# Substitutions in a minibinder against Ava_4800

A tryptophan, set in a loop beside an arginine, was the most distinctive residue of the site on the UPF0102 protein Ava_4800 from Trichormus variabilis. The starting design, a helical minibinder of 94 residues, covered this loop and a nearby helical surface. All structures were computed, and effects on binding were inferred from those models rather than measured.

Target sequence: MSHLNIANLGEDFVAQWLQSTGWMILNRQFSCRWGEIDIIAQHTRNNQESILAFVEVKTRSPGNWDDGGRGAITLKKQAKIERTARIFLAKYPDKAEYICRFDVAIVSYQIISKQDHELSITQESVTSSSVGEYKFQLQEYIPAAFECLID

Starting binder sequence: DILDELREFFEEQMKEFRKSGSGDDEDLEELLEMFQEYIEAYSKGPSEKALDILQFLRELILALTSNDDDDDDEEEDEEAEAMFRRFRRRRRRR

Co-folded model of the target and the binder:
Amino acid sequence: MSHLNIANLGEDFVAQWLQSTGWMILNRQFSCRWGEIDIIAQHTRNNQESILAFVEVKTRSPGNWDDGGRGAITLKKQAKIERTARIFLAKYPDKAEYICRFDVAIVSYQIISKQDHELSITQESVTSSSVGEYKFQLQEYIPAAFECLID
Amino acid sequence: DILDELREFFEEQMKEFRKSGSGDDEDLEELLEMFQEYIEAYSKGPSEKALDILQFLRELILALTSNDDDDDDEEEDEEAEAMFRRFRRRRRRR
């Protein structure tokens, strides 16, 4: 195993979930001096409006539920995400006219034991998937989790 | 005329950047290049969103060029956050 950490695996899971629900992943771990964004995704509907979602992924360990998993983001973190999104839009002017949204994805994981792996019914779904020694589940996806002042 | 103001700001900042002989500040150089490119995009299709991005870039450029007392990299992050809080406060008034 390379230096994969659970947060990166959780982001991979969310990116795959977004793709399965019709989103195009434009960027993973977009960063600059002023901040970083876990996932940037685009969705285009039939009436030709495109939505840019700047997604923050929160990965929670088994049994650790500090505040009920609401996905609250501090004002400081919101400011970092928002300014990083503005840098993205400045770098890609063709996307600046899209509707911008700040989303939060809350995922949890369980460690797969050797016994559970052998005895369990193998089932994969768009909201639950096994990655390495972990089973990830999307707990909640919160569209427009905080106000987007860019639009 | 906001477009003239933005162009004057860019020209002034570019003069100062070249005068300092500072080819080492890649972040400031990148911001100036994005600012120039976005001014041209704005001139071809003005919009409130394009102006918001230009004004945001201007504030970042000012934050990077106005650090007279800054000896600490962590302080740079705090100044960027303070700039952003002021920017959001001005937008919320509207």

Each step modified the incumbent, the best design up to that point, and was compared with it.

## E30D and Y38R

Binder E30, in helix 2, formed a salt bridge with target K91, while binder Y38 lay against target A90 and P93. Substituting both left predicted affinity about level, and neither change was kept. The shorter D30 lost the bridge. R38 preserved the tyrosine's packing and hydrogen-bonded to the backbone of target A90, suggesting that arginine's long stem could stand in for the ring.

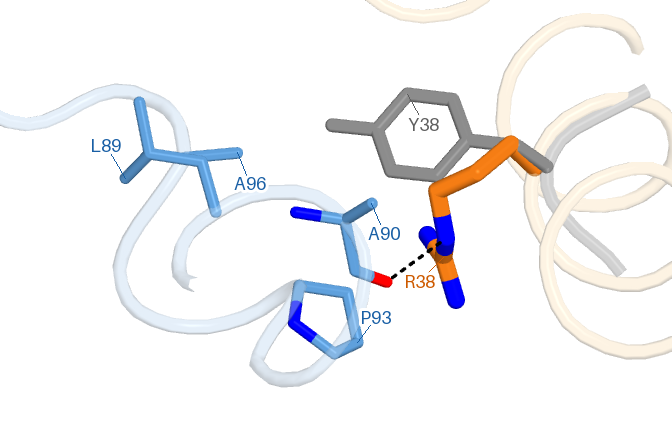
Y38R near target L89, A90, P93 and A96, with the old side chain in gray, the new one in orange and target residues in blue. In every panel, a dashed line is a polar contact in that particular model; the text counts only contacts that most of the models share.

## F56Y and R88L

Binder F56, in helix 3, rested on target R83, R86 and I87. Binder R88, in helix 4, paired with target E82 and touched target L149. The substitutions produced a large predicted loss and were discarded. No reliable complex could be modelled. A hydroxyl may have been hard to accommodate at position 56, but its effect could not be separated from removal of the arginine.

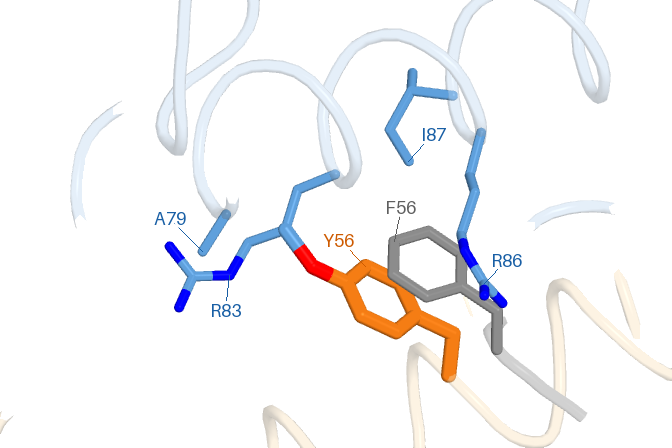
F56Y beside target A79, R83, R86 and I87.

## A80G and R88D

In helix 4, binder A80 only grazed target W34 and R83, whereas binder R88 held its bridge to target E82. Predicted affinity hardly moved with this pair, so the incumbent stood. Neither new residue kept a stable target contact. The bridge therefore appeared dispensable, which indirectly cast suspicion on F56Y in the preceding step.

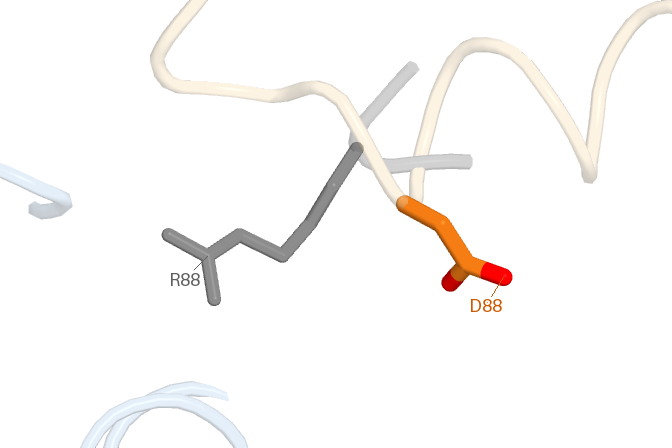
R88D, with the old binder overlaid on the new pose and no target residue near enough to draw.

## D73E and E76I

Binder D73 had no persistent target contact, and binder E76, also in helix 4, formed a salt bridge with target R33. Predicted affinity rose, and the double variant became the incumbent. Both new residues merely brushed target R33, which did not explain the gain. Packing appeared elsewhere, joining binder Y38 to target A96, binder I53 to target R86 and binder F84 to target W34, so the binder may have settled more favorably.

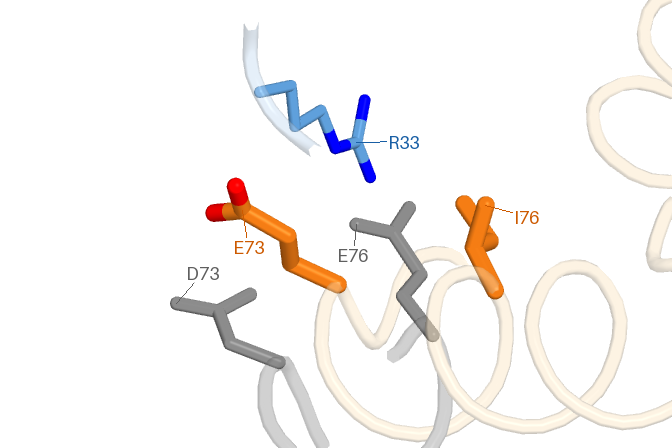
E76I and D73E near target R33, with the old binder overlaid on the new pose.

## A41M

The small binder A41, in helix 2, scarcely reached target P93. Methionine here gave a predicted gain and was carried forward. M41 packed against target P93 and A96, and neighboring binder Y38 added packing and a backbone hydrogen bond with target L89. The longer, flexible side chain probably covered nonpolar surface that alanine had left exposed.

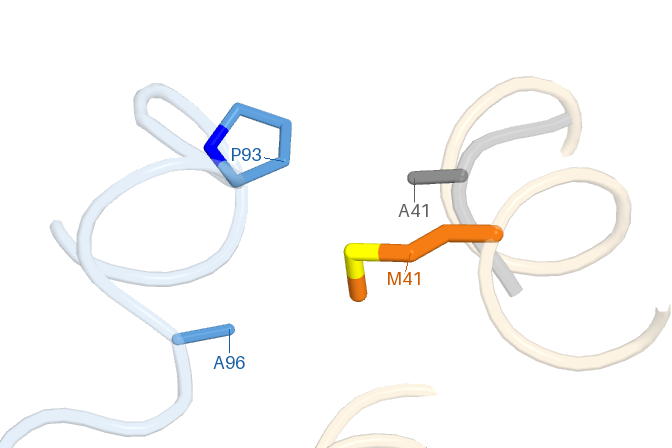
A41M beside target P93 and A96.

## L60Q and F84R

Binder L60, in helix 3, and F84, in helix 4, both lay against target W34, with F84 also touching target R83. Predicted affinity fell sharply, and the pair was rejected. Q60 still touched the tryptophan and hydrogen-bonded to it, but R84 made no lasting contact. Binder L64 also lost target W34, and the salt bridges from binder D77 to target R33 and binder E81 to target R83 disappeared. Loss of nonpolar cover around the indole ring was a likely cause, though neither substitution was tested alone.

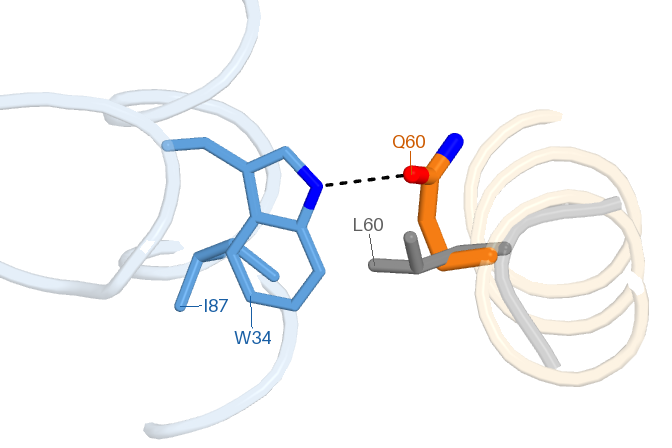
L60Q beside target W34 and I87.

## R92I

Binder R92, late in helix 4, leaned on target L149. Isoleucine made no appreciable predicted difference and was not retained. It touched the same leucine, suggesting that this contact relied on the hydrocarbon part of the side chain more than on charge.

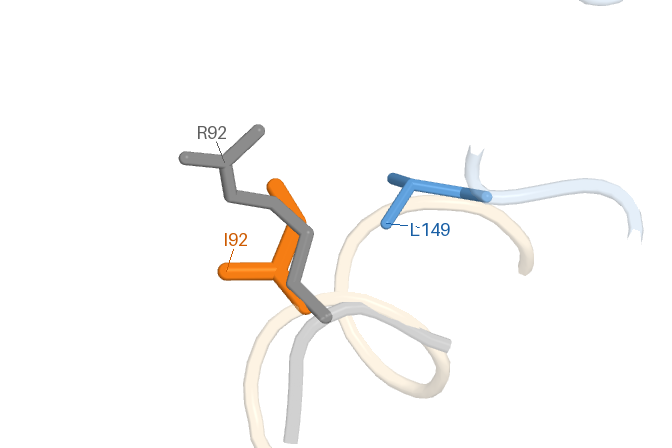
R92I beside target L149.

## R94K

The binder's terminal loop residue, R94, made only glancing contact with target D151. With lysine, predicted affinity was essentially unchanged, and the incumbent remained. K94 had no steady partner, as might be expected at a mobile chain end.

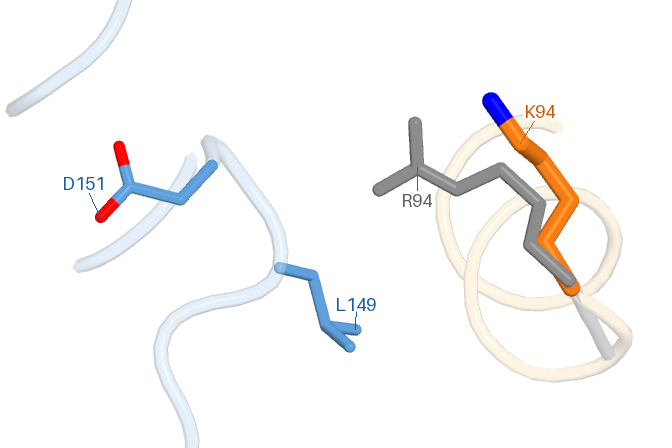
R94K near target L149 and D151.

## A50E and D52N

In helix 3, binder A50 sat just within reach of target E97, and binder D52 formed a salt bridge with target R86. A large predicted loss followed, and both substitutions were dropped. E50 placed a negative charge near target E97, while neutral N52 lost the bridge. Binder Y38 also lost its packing on target L89 and A96. Added repulsion, lost attraction or both could have been responsible.

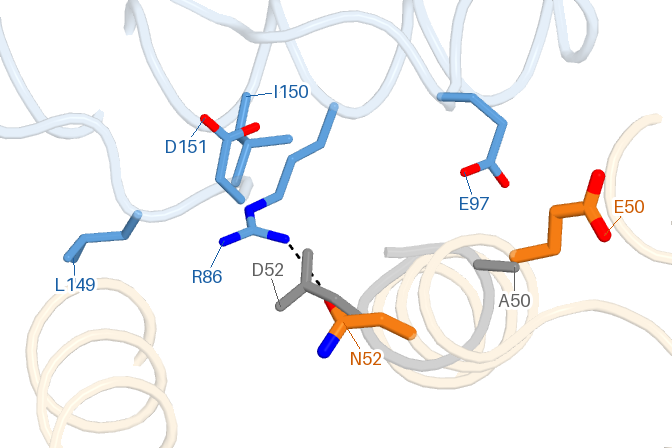
D52N and A50E near target R86, E97, L149, I150 and D151.

## M34D and R88Y

Binder M34, in helix 2, packed against target A90 and K91. Binder R88 lay along target A79, E82 and L149, bridging to the glutamate. The variant was predicted to bind about as well as the incumbent and was set aside. Binder D34 kept both neighbors, its charge perhaps tolerated because of the target lysine. Y88 preserved the packing and hydrogen-bonded to target Q78, again suggesting that arginine was optional here.

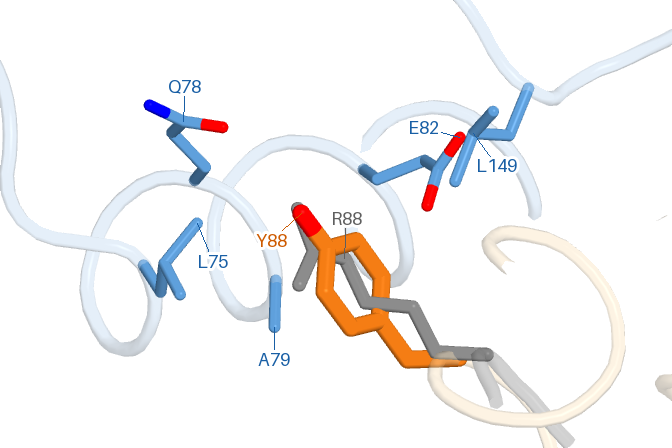
R88Y among target L75, Q78, A79, E82 and L149.

## L57I

Binder L57, in helix 3, rested on target A90. Changing it to its isomer lowered predicted affinity greatly, so leucine stayed. I57 still touched the alanine, but binder I53 lost contact with target R86. These changes hardly explained so large an effect. Isoleucine branches closer to the backbone and may have disturbed the helix or a close fit.

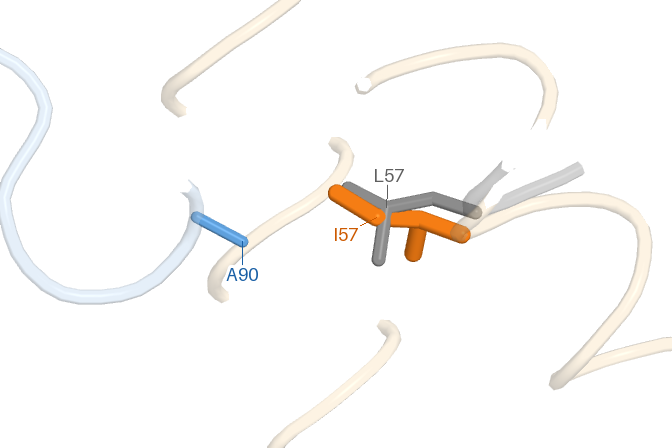
L57I beside target A90.

## E81K

Binder E81, in helix 4, formed a salt bridge with target R83. Reversing its charge brought a predicted loss, and the incumbent was kept. K81 found no stable partner. Contacts also vanished between binder D77 and target R33, binder F84 and target W34, and binder F87 and target R86. The glutamate had probably helped hold this helix against an arginine-rich surface.

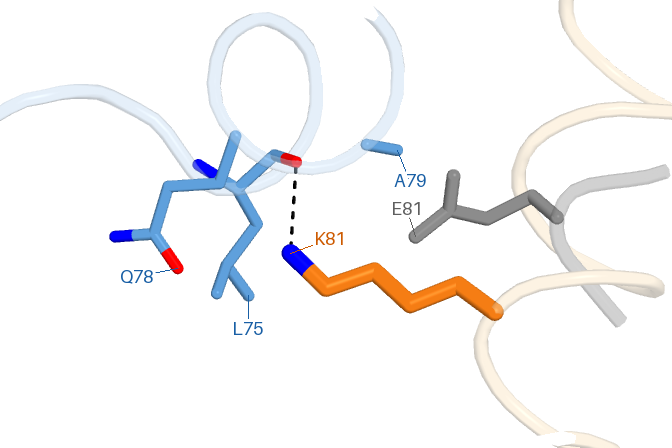
E81K near target L75, Q78 and A79, with the old binder overlaid on the new pose.

## K49D

Binder K49, early in helix 3, lay against target E97 and D151 and donated a hydrogen bond to the backbone of target Y98. Predicted affinity dropped steeply with aspartate, which was rejected. D49 brought like charge close to target E97, the binder shifted, and binder Y38 and I53 both lost their packing on target L89. A short acid could not donate the hydrogen bond and was probably repelled by this acidic region.

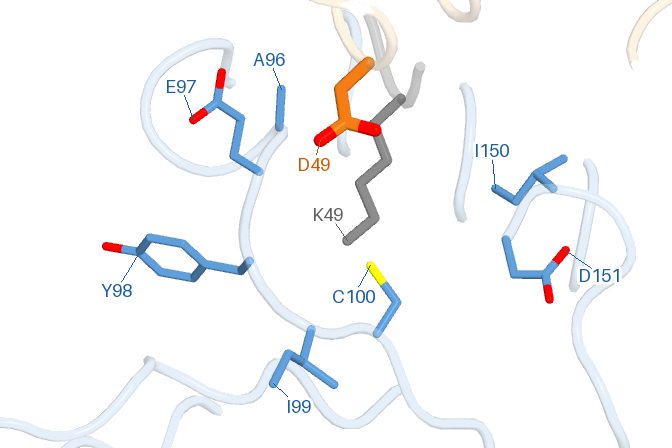
K49D near target A96, E97, Y98, C100, I150 and D151.

## E30S

This step changed only binder E30, the salt-bridge partner of target K91. The predicted effect was negligible, and serine was not adopted. S30 made no steady contact. As with the earlier aspartate, the bridge seemed to contribute little, possibly because water competed for both charges.

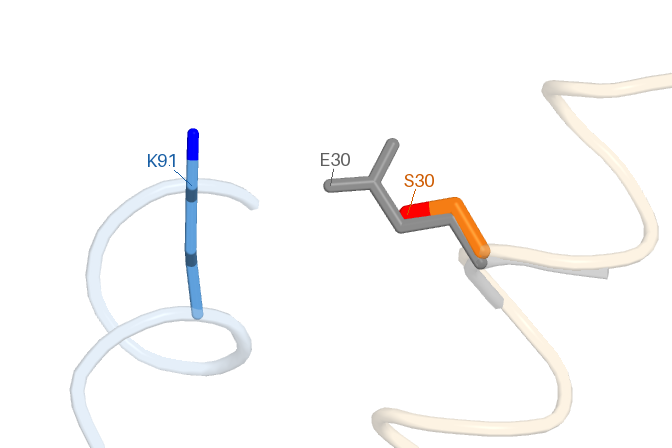
E30S near target K91.

## Y38D and D77M

Binder Y38 packed on target L89, A90, P93 and A96 and hydrogen-bonded to the leucine's backbone. Binder D77, in helix 4, paired with target R33. Together the substitutions caused a large predicted loss and were abandoned. The models gave no dependable binding arrangement. Unlike the arginine tried earlier, aspartate was probably too short and polar to cover this nonpolar patch, although removal of the D77 bridge may also have mattered.

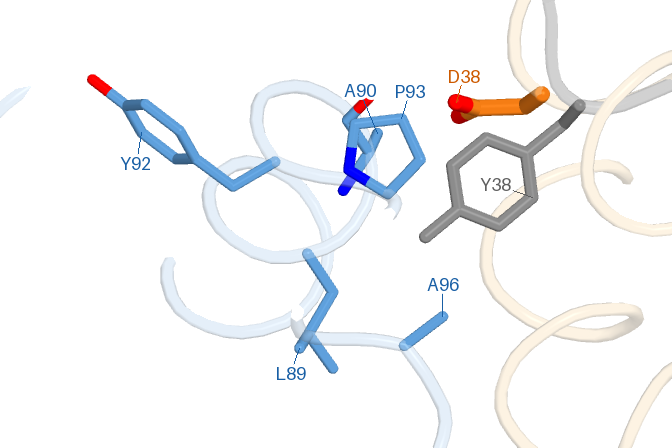
Y38D near target L89, A90, Y92, P93 and A96, with the variant overlaid on the earlier design's pose.

## K49R and R91K

Binder K49 contacted target E97, D151 and the Y98 backbone, while binder R91, in helix 4, sat near the like charge of target R86. Predicted affinity rose, making this variant the incumbent. R49 hydrogen-bonded to the backbones of target A96, Y98 and D151 and packed on target E97, I150 and D151. Binder K91 formed a salt bridge with target D151. Arginine's broad donor group and the lysine's new pairing were both plausible contributors, despite binder D52 now lying near the like-charged target D151.

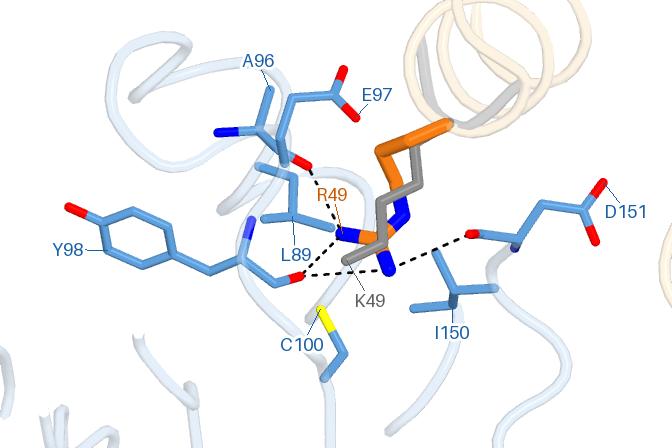
K49R among target L89, A96, E97, Y98, C100, I150 and D151.

## D27E

Binder D27, in helix 2, formed a salt bridge with target R33. Lengthening it to glutamate left predicted affinity much the same, and the incumbent stood. E27 made the same bridge, suggesting that the flexible arginine could accommodate either acid.

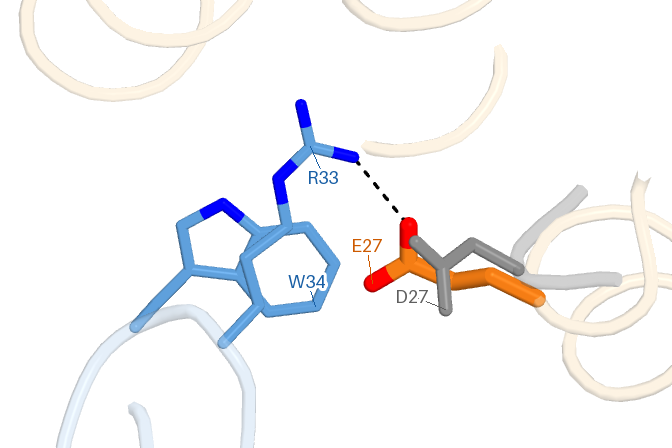
D27E beside target R33 and W34.

## The final design

The best design carried A41M, K49R, D73E, E76I and R91K. Its interface was modelled with confidence, and its predicted affinity was far above that of the start.

Final binder sequence: DILDELREFFEEQMKEFRKSGSGDDEDLEELLEMFQEYIEMYSKGPSERALDILQFLRELILALTSNDDDDDEEEIDEEAEAMFRRFRRRKRRR

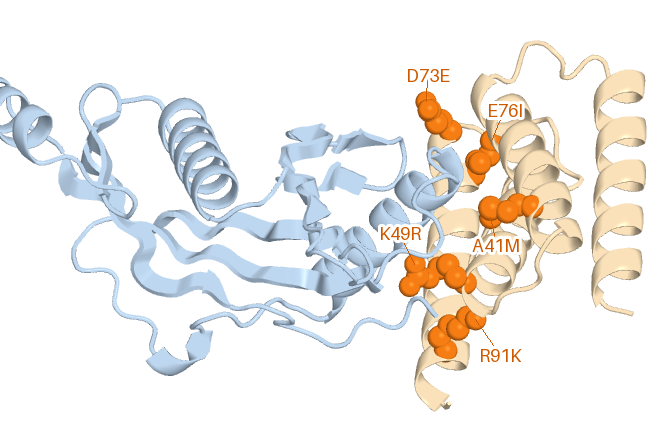
The final complex, with the target in pale blue, the binder in pale orange and side chains that differ from the start as orange spheres.

## What the target wants from a binder

The predictions favored nonpolar cover across the middle of the site: binder L60 and F84 against target W34, binder F56 against target R83, R86 and I87, and binder L57 against target A90. The adjoining patch at target L89, P93 and A96 suited a large side chain at binder position 38 and methionine at 41.

Around this core, the models favored a long, positive hydrogen-bond donor at binder position 49, facing the target backbone near E97, Y98 and D151, and an acid at 81 opposite target R83. Acids at binder 52 and 77, opposite target R86 and R33, and lysine at binder 91, opposite target D151, also fitted the pattern, though none was changed alone. Binder positions 30, 88, 92 and 94 appeared more permissive.

The clearest changes to avoid, on these predictions, were isoleucine at binder 57, an acid at 49 and lysine at 81. Paired substitutions also argued, less directly, against tyrosine at binder 56, acids at 38 and 50, and polar replacements for the residues covering the target's tryptophan.